The starting design is an antibody Fv that sits against loops and a neighboring helical surface of the disulfide bond reductase DsbH from Bacteroidota. All structures and binding effects described here are model predictions, and experiments might show something different.

Target: MKLLSLFIVFALLPINWEPDFNNAKKTAEKDHKLILLNFSGSDWCGPCIVLRRDYLESPAFTDMANENLVLVNADFPRKKKNMGPPEQIKRNEALAETYNKEGSFPLTLLLDAQGKVLKTWHGKPESSPEQWTAEIKAICESRK

Starting design: VH: QITLKESGPTLVKPTQTLTLTCTVSGFSFKRYVYHWIRQPPGKALEWLGVIFRQDYKLYNAAFMSRLTITKDNSKNQVVLTMNNMDPVDTATYYCARSYFYGYLLDYWGQGTLVTVSS VL: DIQMTQSPSSLSASVGDRVTITCKASQDIYIQIAWYQQKPGKAPKLLIYDADDRHTGVPDRFSGSGYGTDFTFTISSLQPEDIATYFCQQSDYKTWTFGQGTKLEIK

Co-folded model of the target and the binder:
Amino acid sequence: MKLLSLFIVFALLPINWEPDFNNAKKTAEKDHKLILLNFSGSDWCGPCIVLRRDYLESPAFTDMANENLVLVNADFPRKKKNMGPPEQIKRNEALAETYNKEGSFPLTLLLDAQGKVLKTWHGKPESSPEQWTAEIKAICESRK
Amino acid sequence: QITLKESGPTLVKPTQTLTLTCTVSGFSFKRYVYHWIRQPPGKALEWLGVIFRQDYKLYNAAFMSRLTITKDNSKNQVVLTMNNMDPVDTATYYCARSYFYGYLLDYWGQGTLVTVSS
Amino acid sequence: DIQMTQSPSSLSASVGDRVTITCKASQDIYIQIAWYQQKPGKAPKLLIYDADDRHTGVPDRFSGSGYGTDFTFTISSLQPEDIATYFCQQSDYKTWTFGQGTKLEIK
């Protein structure tokens, strides 16, 4: 029989995707973390779906991200039922005007706490989730 | 009612510059992305280029040396300029809008036939 | 560039017939395809996007299907007002490529 409370402490701090980029910058500054900004088309973009499922939701990535990253997702769904609140739509559009001017999906950026772009990935990575996670972790460690 | 309407000359002489204007109404001009597409008589559609919300542009490589797309937010207009026209450029020219990310051409103008001849 | 190969190039059918048009993409595009109708002398009109989603106001007789490289557009019961040229488009923002079109005529 598993000890549920012990398992929760070790495994179940949820990955929080910060909805507000201004808050993400404040958190990244306070906690000495980088920001991972992801642009997604969650209900139409095939490579975006694979990136989320196989990379961003992988144990390797989530364990690394909990320690090193503040996560921001700017989603651009097409189905009306999947649209977020108007304020979130507005925030996502503002992010794209700054960081995704040509509308590339998926687009993943690694940013410092001031919003400076450190690395950009276009499309789904060709490397494994573990290799991609290690690349991100190495960039985070090089800036400590 | 969402509308896009192309306007400009219907006859152009070889070597002249074509200027077409697309005027839109019935929606927020600034929230969309605008394309120009042409269709030579009896032939397939050819994508010419796109202008994004912050004036970033992409052009079809076959036309990029002669092609300029601009917009005027105050007039709700997108302007196509195409230099050095040739009879092979005879086509119906369309403007179309797409959502912010530029994937779907959800509304098109009626098109305007431009004939290039001596 | 992603090439879209559309077939047939022309088609004659009777009112009430089921009409099927296909597009094949030169590489995997998941569901990123749109279908347009262009009636003679009129602007193109978006009918289907994301392979199988009908655009606002499009009648139920129009449908799409497919994923990957092979896509199908169907008119379940052809109507007289459906005389048009139909074409597919891959919806990748970096390259906007169209099929050559299918001219549909009523017998």
């Amino acid at each position: 029989m598993k000890l549920l409370s012990l398992f929760i402490v070790f495994a179940l701090l949820p990955i929080n995707w910060e909805p507000d980029f201004n808050n993400a910058k404040k958190t990244a500054e306070k906690d000495h973390k980088l920001i991972l900004l992801n642009f997604s088309g969650s209900d139409w973009c095939g490579p975006c779906i694979v990136l989320r499922r196989d990379y961003l939701e992988s144990p390797a990535f989530t364990d690394m991200a909990n320690e090193n990253l503040v996560l921001v997702n700017a989603d651009f769904p097409r189905k009306k039922k999947n649209m977020g609140p108007p304020e979130q739509i507005k925030r996502n559009e503002a992010l794209a005007e700054t960081y995704n001017k040509e509308g590339s999906f998926p687009l993943t950026l690694l940013l410092d706490a001031q919003g400076k772009v450190l690395k950009t990935w276009h499309g789904k990575p060709e490397s494994s989730p573990e290799q991609w996670t290690a690349e991100i972790k190495a960039i985070c460690e090089s800036r400590k | 009612q969402i509308t896009l309407k192309e306007s400009g000359p219907t006859l152009v002489k070889p070597t002249q510059t074509l200027t077409l204007t697309c005027t839109v109404s019935g929606f927020s001009f600034k929230r969309y992305v605008y394309h120009w597409i042409r269709q030579p008589p009896g032939k397939a559609l050819e994508w010419l280029g796109v202008i994004f919300r912050q004036d970033y542009k992409l052009y079809n490589a076959a036309f990029m040396s002669r092609l300029t797309i601009t917009k005027d937010n105050s007039k709700n207009q997108v302007v196509l300029t195409m230099n050095n026209m040739d009879p092979v450029d005879t086509a119906t020219y369309y403007c179309a809008r797409s959502y912010f990310y530029g994937y779907l051409l959800d509304y098109w103008g009626q098109g305007t036939l431009v004939t290039v001849s001596s | 560039d992603i090439q879209m190969t559309q077939s047939p190039s022309s088609l004659s059918a009777s009112v009430g017939d089921r009409v099927t048009i296909t597009c094949k993409a030169s590489q995997d595009i998941y569901i990123q395809i749109a279908w347009y109708q262009q009636k003679p002398g009129k602007a193109p009109k978006l009918l289907i996007y994301d392979a199988d989603d009908r655009h606002t106001g499009v009648p139920d007789r129009f449908s799409g299907s497919g994923y990957g490289t092979d896509f199908t557009f169907t008119i379940s019961s052809l109507q007289p007002e459906d005389i048009a040229t139909y074409f597919c488009q891959q919806s990748d923002y970096k390259t906007w490529t169209f099929g050559q079109g299918t001219k549909l005529e009523i017998k």

Binder residues are marked HC for the heavy chain or LC for the light chain, and unmarked residues belong to the target. Numbering runs sequentially along each chain and follows no antibody scheme.

HC Arg31 and HC Arg53 form salt bridges with the target's helical Glu93 and Glu97, respectively, while HC Phe52 and HC Tyr56 rest against Glu102. In CDR-H3, HC Phe100 and HC Tyr101 cover a hydrophobic patch made of Phe76, Ala96 and Phe105. LC Asp50 and LC Asp53 pair with the basic loop residues Arg78 and Lys79, and LC Tyr30 lies over the region around Trp44.

## Variant 1: HC R53F / LC K94Y

Of the starting design and the HC R53F / LC K94Y variant, the better predicted binder is the starting design, by far. Phenylalanine cannot keep the salt bridge from HC Arg53 to Glu97, and tyrosine puts a ring where LC Lys94 only grazes Glu102 and Ser104. The variant yields no reliable bound structure, so neither mutation can be singled out.

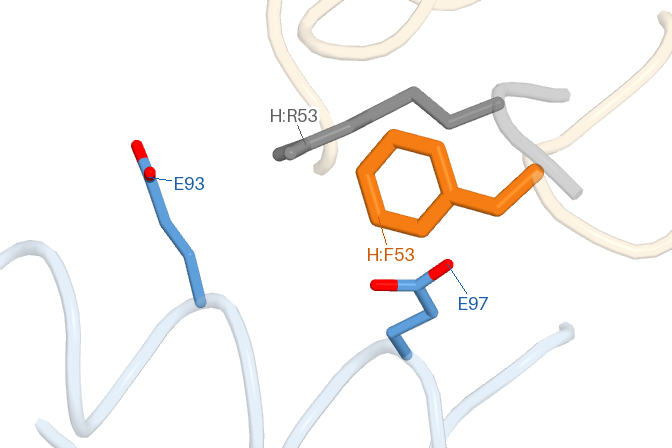
HC R53F near Glu93 and Glu97, with the old side chain in gray, the new one in orange and target residues in blue. In every panel, a dashed line is a polar contact in that particular model; some don't hold up in repeat predictions, and the text doesn't count them.

## Variant 2: HC F52W

Were the binder to take on HC F52W, the predicted result would be a loss of binding. HC Phe52, in CDR-H2, lies against Glu102. The larger indole may not fit there, though the model cannot place this variant with confidence. The starting design remains the current lead.

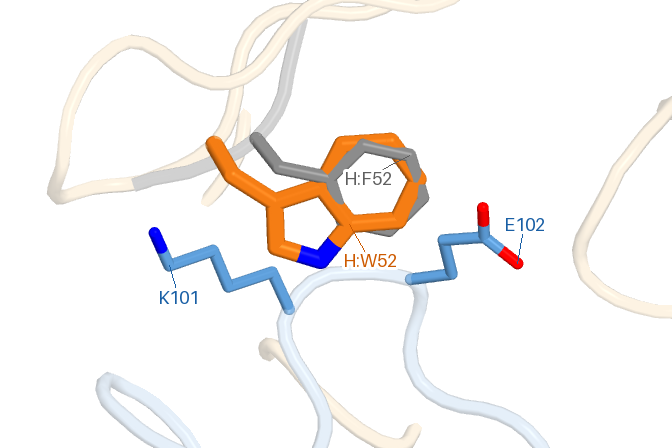
HC F52W beside target Lys101 and Glu102.

## Variant 3: HC R31N/Y101L

The HC R31N/Y101L variant is expected to bind about as well as the current lead. In CDR-H1, HC Asn31 gives up the salt bridge to Glu93. HC Leu101 keeps Phe105 but trades Phe76 for Ala96 and Gly103, and LC Lys94 gains a salt bridge to Glu102. Gains and losses may cancel, and the pair is not kept.

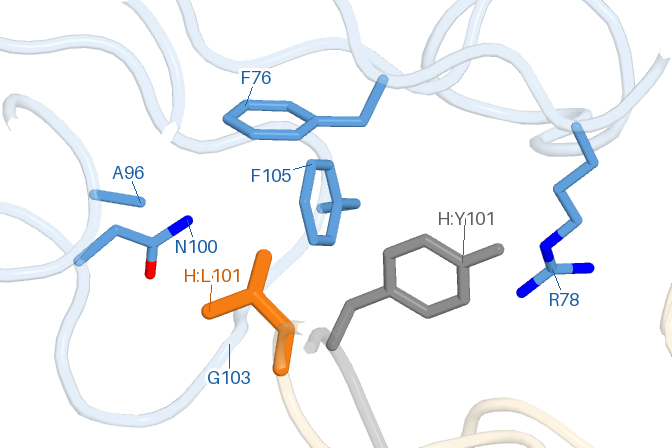
HC Y101L among target Phe76, Ala96, Gly103 and Phe105.

## Variant 4: HC F52L

Between the current lead and the HC F52L variant, the better predicted binder is the variant. Leucine leans on Glu102 just as phenylalanine does, so the contacts alone do not explain the gain. Taken with the tryptophan result, it suggests that a smaller side chain fits more easily against this loop. HC F52L is carried forward.

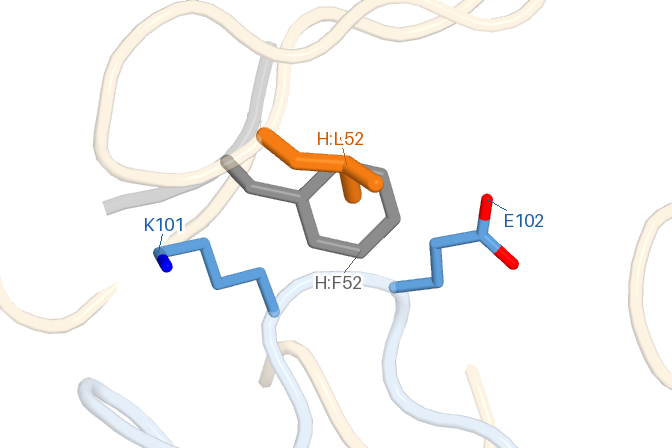
HC F52L beside target Lys101 and Glu102.

## Variant 5: HC L52T

Taking on HC L52T would leave predicted binding about the same. Threonine stays against Glu102 and adds a hydrogen bond to the Lys101 backbone. That bond may only repay the cost of stripping water from the hydroxyl. Leucine stays.

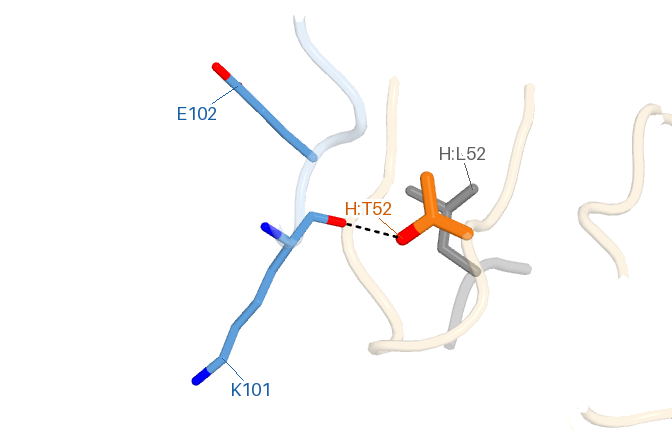
HC L52T beside target Lys101 and Glu102.

## Variant 6: HC G102L

The HC G102L variant should, by prediction, roughly match the current lead. In CDR-H3, HC Gly102 hydrogen-bonds through its backbone to Arg78. Leucine preserves that bond and adds side-chain contact with the arginine, but HC Tyr101 leaves Trp44 and HC Tyr103 loses its bond to the Glu102 backbone. The exchange appears even, and glycine is retained.

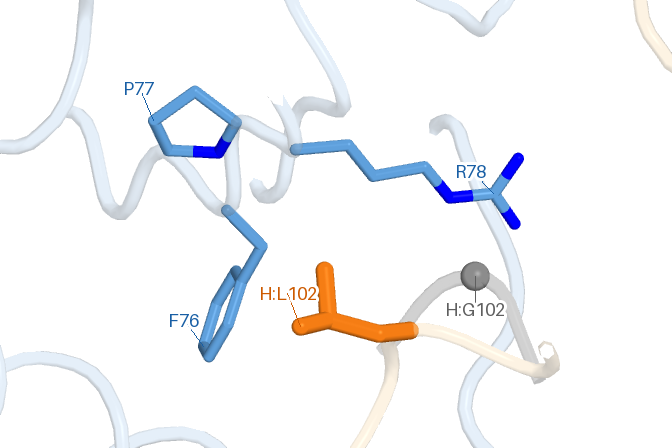
HC G102L near target Phe76, Pro77 and Arg78, with the old binder laid onto the new pose.

## Variant 7: HC G102I

Of the current lead and the HC G102I variant, neither is predicted to be clearly the better binder. Isoleucine touches Arg78 but lacks glycine's backbone hydrogen bond. HC Tyr99 and HC Phe100 gain contacts on the Glu93 helix, while CDR-H3 loses others with Trp44, Phe76 and Phe105. Again, added bulk seems only to redistribute contacts, and the mutation is set aside.

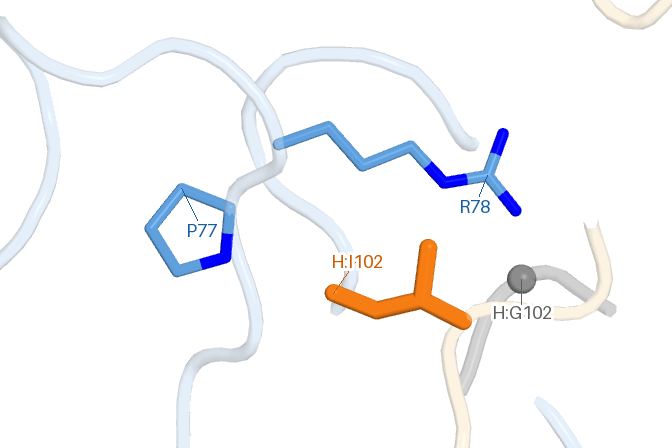
HC G102I near target Pro77 and Arg78, with the old binder laid onto the new pose.

## Variant 8: HC Y103S

Were the binder to adopt HC Y103S, little change in binding would be expected. In the current lead, HC Tyr103 hydrogen-bonds to the Glu102 backbone, whereas the short serine only brushes Arg78. A new hydrogen bond from LC Lys94 to Ser104 may compensate. Tyrosine stays.

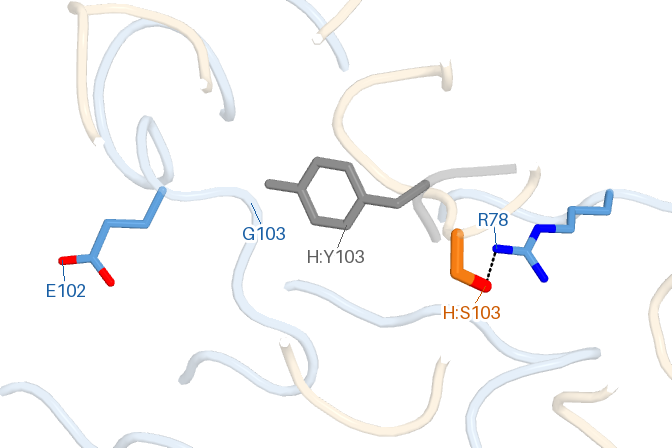
HC Y103S with target Arg78, Glu102 and Gly103.

## Variant 9: LC Q32N/D50E

The LC Q32N/D50E variant is predicted to bind more tightly than the current lead. In CDR-L1, LC Asn32 turns a glancing contact into a hydrogen bond with the Trp44 backbone. In CDR-L2, the longer LC Glu50 loses the salt bridge to Arg78 but lies along both Arg78 and Lys79, bonding to the latter through its own backbone.

The whole binder also shifts, bringing HC Tyr99 and HC Phe100 onto Glu93. The gain cannot be assigned to either mutation alone, and both are carried forward.

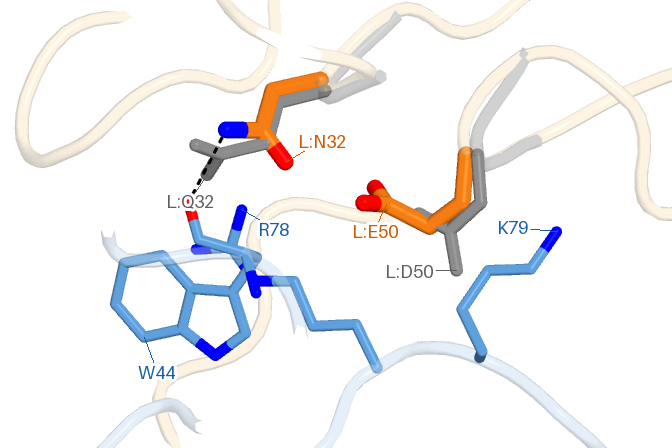
LC Q32N/D50E with target Trp44, Arg78 and Lys79, the old binder laid onto the new pose.

## Variant 10: LC N32Q/D52S

Between the current lead and the LC N32Q/D52S variant, the predictions favor the current lead by a wide margin. LC Gln32 keeps the bond to the Trp44 backbone and even adds contacts. LC Ser52, however, loses the aspartate's salt bridge to Lys79, and LC Ile31 and LC Glu50 each lose an interaction with that lysine. A loosened hold on Lys79 is the likelier cause, though the pair does not isolate it.

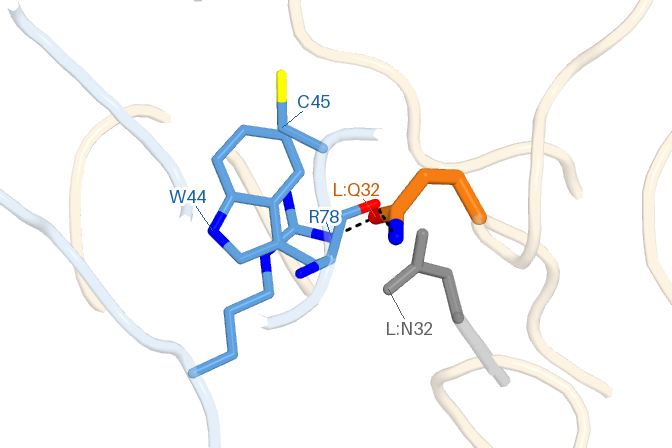
LC N32Q near target Trp44, Cys45 and Arg78.

## Variant 11: LC Y93S

Were the binder to take on LC Y93S, the result would be an improvement in predicted binding. This CDR-L3 tyrosine touches the target in the starting design but has no lasting contact in the current lead, and serine has none either. The contacts therefore leave the gain unexplained. LC Y93S joins the current lead.

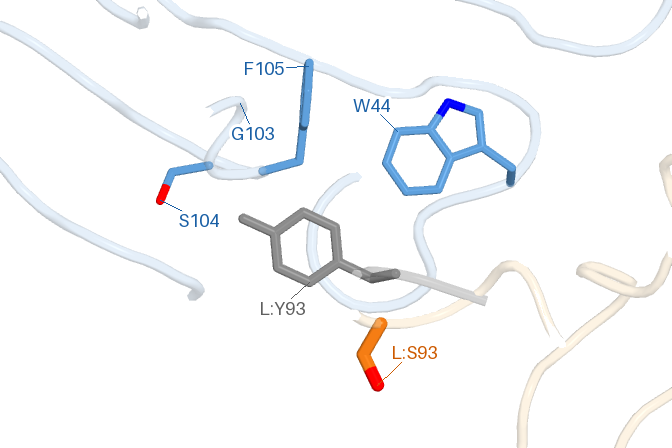
LC Y93S with target Trp44, Gly103, Ser104 and Phe105.

## Variant 12: HC Y103W / LC S91Y

The HC Y103W / LC S91Y variant is expected to bind less tightly than the current lead. HC Trp103 adds Trp44 to the tyrosine's contact with Arg78, while LC Tyr91 presses on Arg78 in place of serine's backbone hydrogen bond. LC Asn32 and LC Glu50 also lose their hydrogen bonds. Two larger rings may crowd out these polar contacts, at a cost that new salt bridges to Glu93 do not cover.

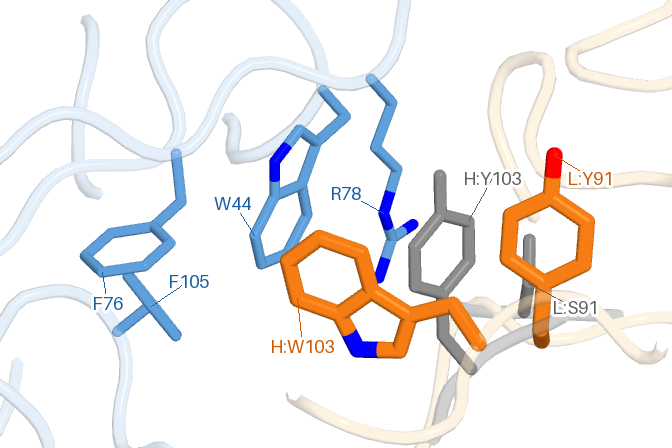
HC Y103W / LC S91Y around target Trp44, Phe76, Arg78 and Phe105.

## Variant 13: HC R53L/Y99R

Of the current lead and the HC R53L/Y99R variant, the stronger modelled binder is the variant. HC Leu53 gives up the salt bridge to Glu97 and settles against Ala96 and Lys101, whose methyl and methylene groups suit an aliphatic partner. HC Arg99 replaces tyrosine's hydrogen bond to Glu93 with a salt bridge, and HC Arg31 pairs with the same glutamate. Either mutation or both may supply the gain, and both are kept.

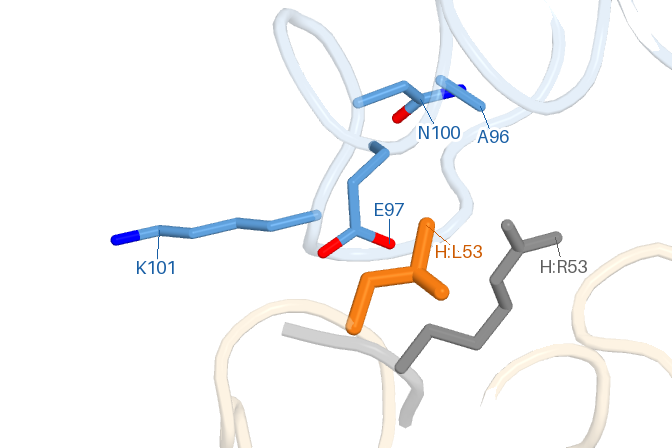
HC R53L near target Ala96, Glu97 and Lys101, with the old binder laid onto the new pose.

## Variant 14: HC Y103Q / LC D52E

Adopting HC Y103Q / LC D52E would weaken predicted binding. HC Tyr103 lies against Trp44 and Arg78, but glutamine only skims the arginine. LC Glu52 keeps its charge yet loses the salt bridge to Lys79, and neighboring contacts with that lysine go too. Side-chain length may matter here as well as charge. Neither mutation is kept.

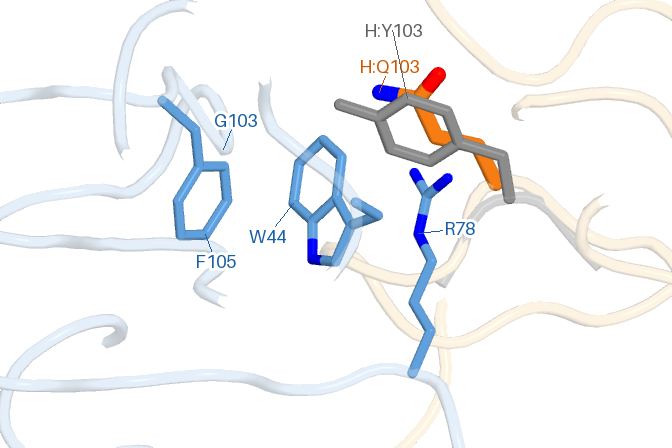
HC Y103Q with target Trp44, Arg78, Gly103 and Phe105.

## Variant 15: HC F100T / LC D92V

The HC F100T / LC D92V variant is predicted to bind far less tightly than the current lead. HC Phe100 spans Phe76, Ala96, Gly103 and Phe105, whereas the small, polar threonine holds none of them, and HC Leu53 also comes away from the target. LC Asp92 has only a faint contact with Trp44 to lose, so the missing ring is the more plausible cause, although it is not tested alone.

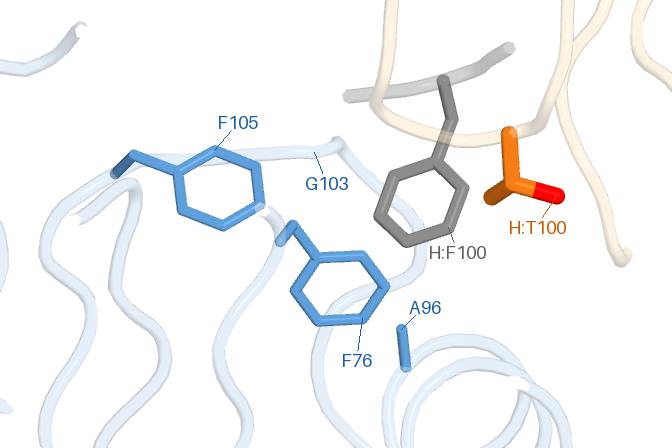
HC F100T facing target Phe76, Ala96, Gly103 and Phe105.

## Variant 16: LC D53Y/K94Y

Between the current lead and the LC D53Y/K94Y variant, the current lead is much the better predicted binder. LC Asp53 forms a salt bridge with Lys79 and bonds to the Lys80 backbone, while LC Lys94 bonds to the backbones of Glu102 and Gly103. Neutral, bulky tyrosines are probably poor substitutes, but no dependable bound structure emerges to show which matters more.

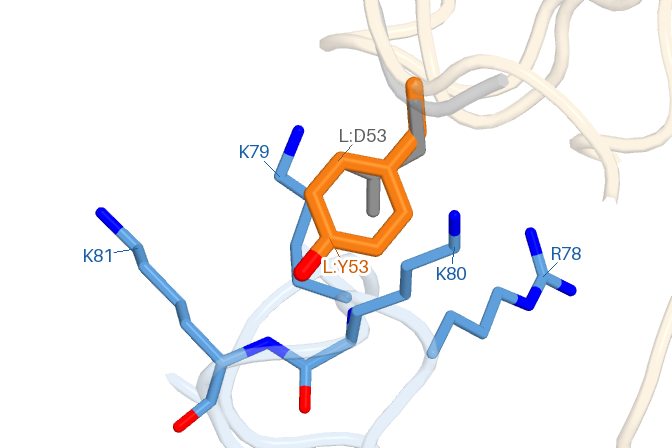
LC D53Y beside target Arg78 through Lys81, with the variant laid onto the earlier design's pose.

## Variant 17: LC D53E/D92Y

Were the binder to take on LC D53E/D92Y, a loss of binding would be expected. LC Glu53 retains the salt bridge to Lys79 but not the bond to the Lys80 backbone, and LC Ile31 and LC Glu50 lose contacts with Lys79. LC Tyr92 merely swaps a light touch on Trp44 for one on Pro47. The longer acid may disturb the fit of CDR-L2, though the tyrosine could contribute. The pair is not kept.

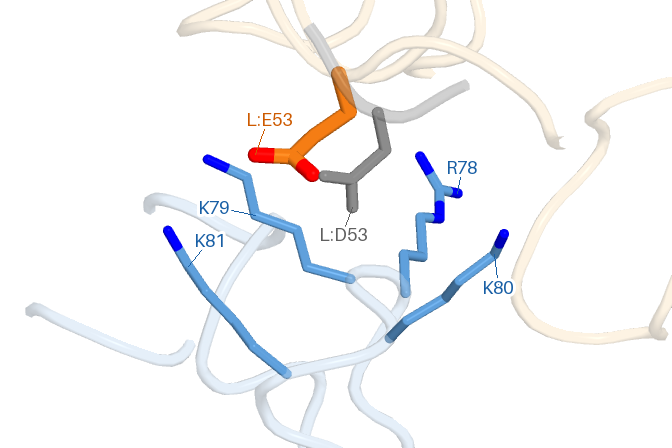
LC D53E beside target Arg78 through Lys81.

## The resulting design

The best design overall carries HC F52L/R53L/Y99R and LC Q32N/D50E/Y93S. It is predicted to bind far better than the starting design, and its interface is modelled with confidence.

Final design: VH: QITLKESGPTLVKPTQTLTLTCTVSGFSFKRYVYHWIRQPPGKALEWLGVILLQDYKLYNAAFMSRLTITKDNSKNQVVLTMNNMDPVDTATYYCARSRFYGYLLDYWGQGTLVTVSS VL: DIQMTQSPSSLSASVGDRVTITCKASQDIYINIAWYQQKPGKAPKLLIYEADDRHTGVPDRFSGSGYGTDFTFTISSLQPEDIATYFCQQSDSKTWTFGQGTKLEIK

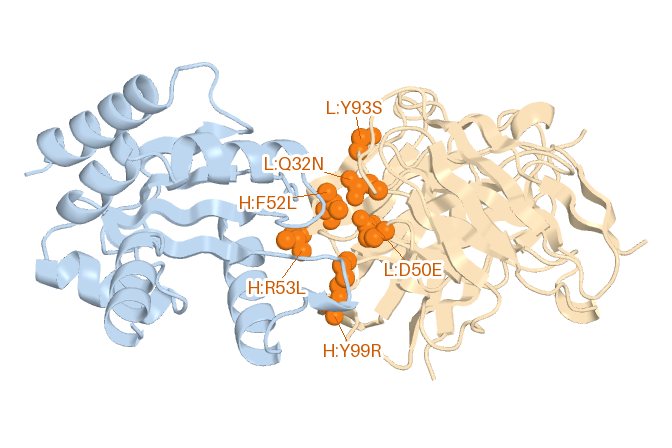
The whole final complex, with the target in pale blue, the binder in pale orange and side chains that differ from the start as orange spheres.

Against the target's basic stretch from Arg78 to Lys80, the predictions favor an acidic CDR-L2. In the final complex, LC Glu50 pairs with Arg78, and the short LC Asp52 and LC Asp53 pair with Lys79. Nearby, LC Asn32 bonds to the Trp44 backbone and the backbone of LC Ser91 bonds to Arg78. Positive charge is favored elsewhere, with HC Arg31 and HC Arg99 on Glu93, and LC Lys94 on the backbone of Glu102 and Gly103.

The hydrophobic patch around Phe76 and Phe105 appears to want an aromatic ring at HC position 100, supported by a ring or leucine at HC position 101. In CDR-H2, moderate size is favored, with leucine or threonine at HC position 52 and, alongside HC Arg99, leucine at HC position 53.

The predictions argue against tryptophan at HC position 52 and show no benefit from leucine or isoleucine at HC position 102. With the caution due to paired mutations, they also discourage removing HC Phe100, replacing LC Lys94 with tyrosine, crowding Arg78 with larger rings, and neutralizing or lengthening the aspartates that hold Lys79.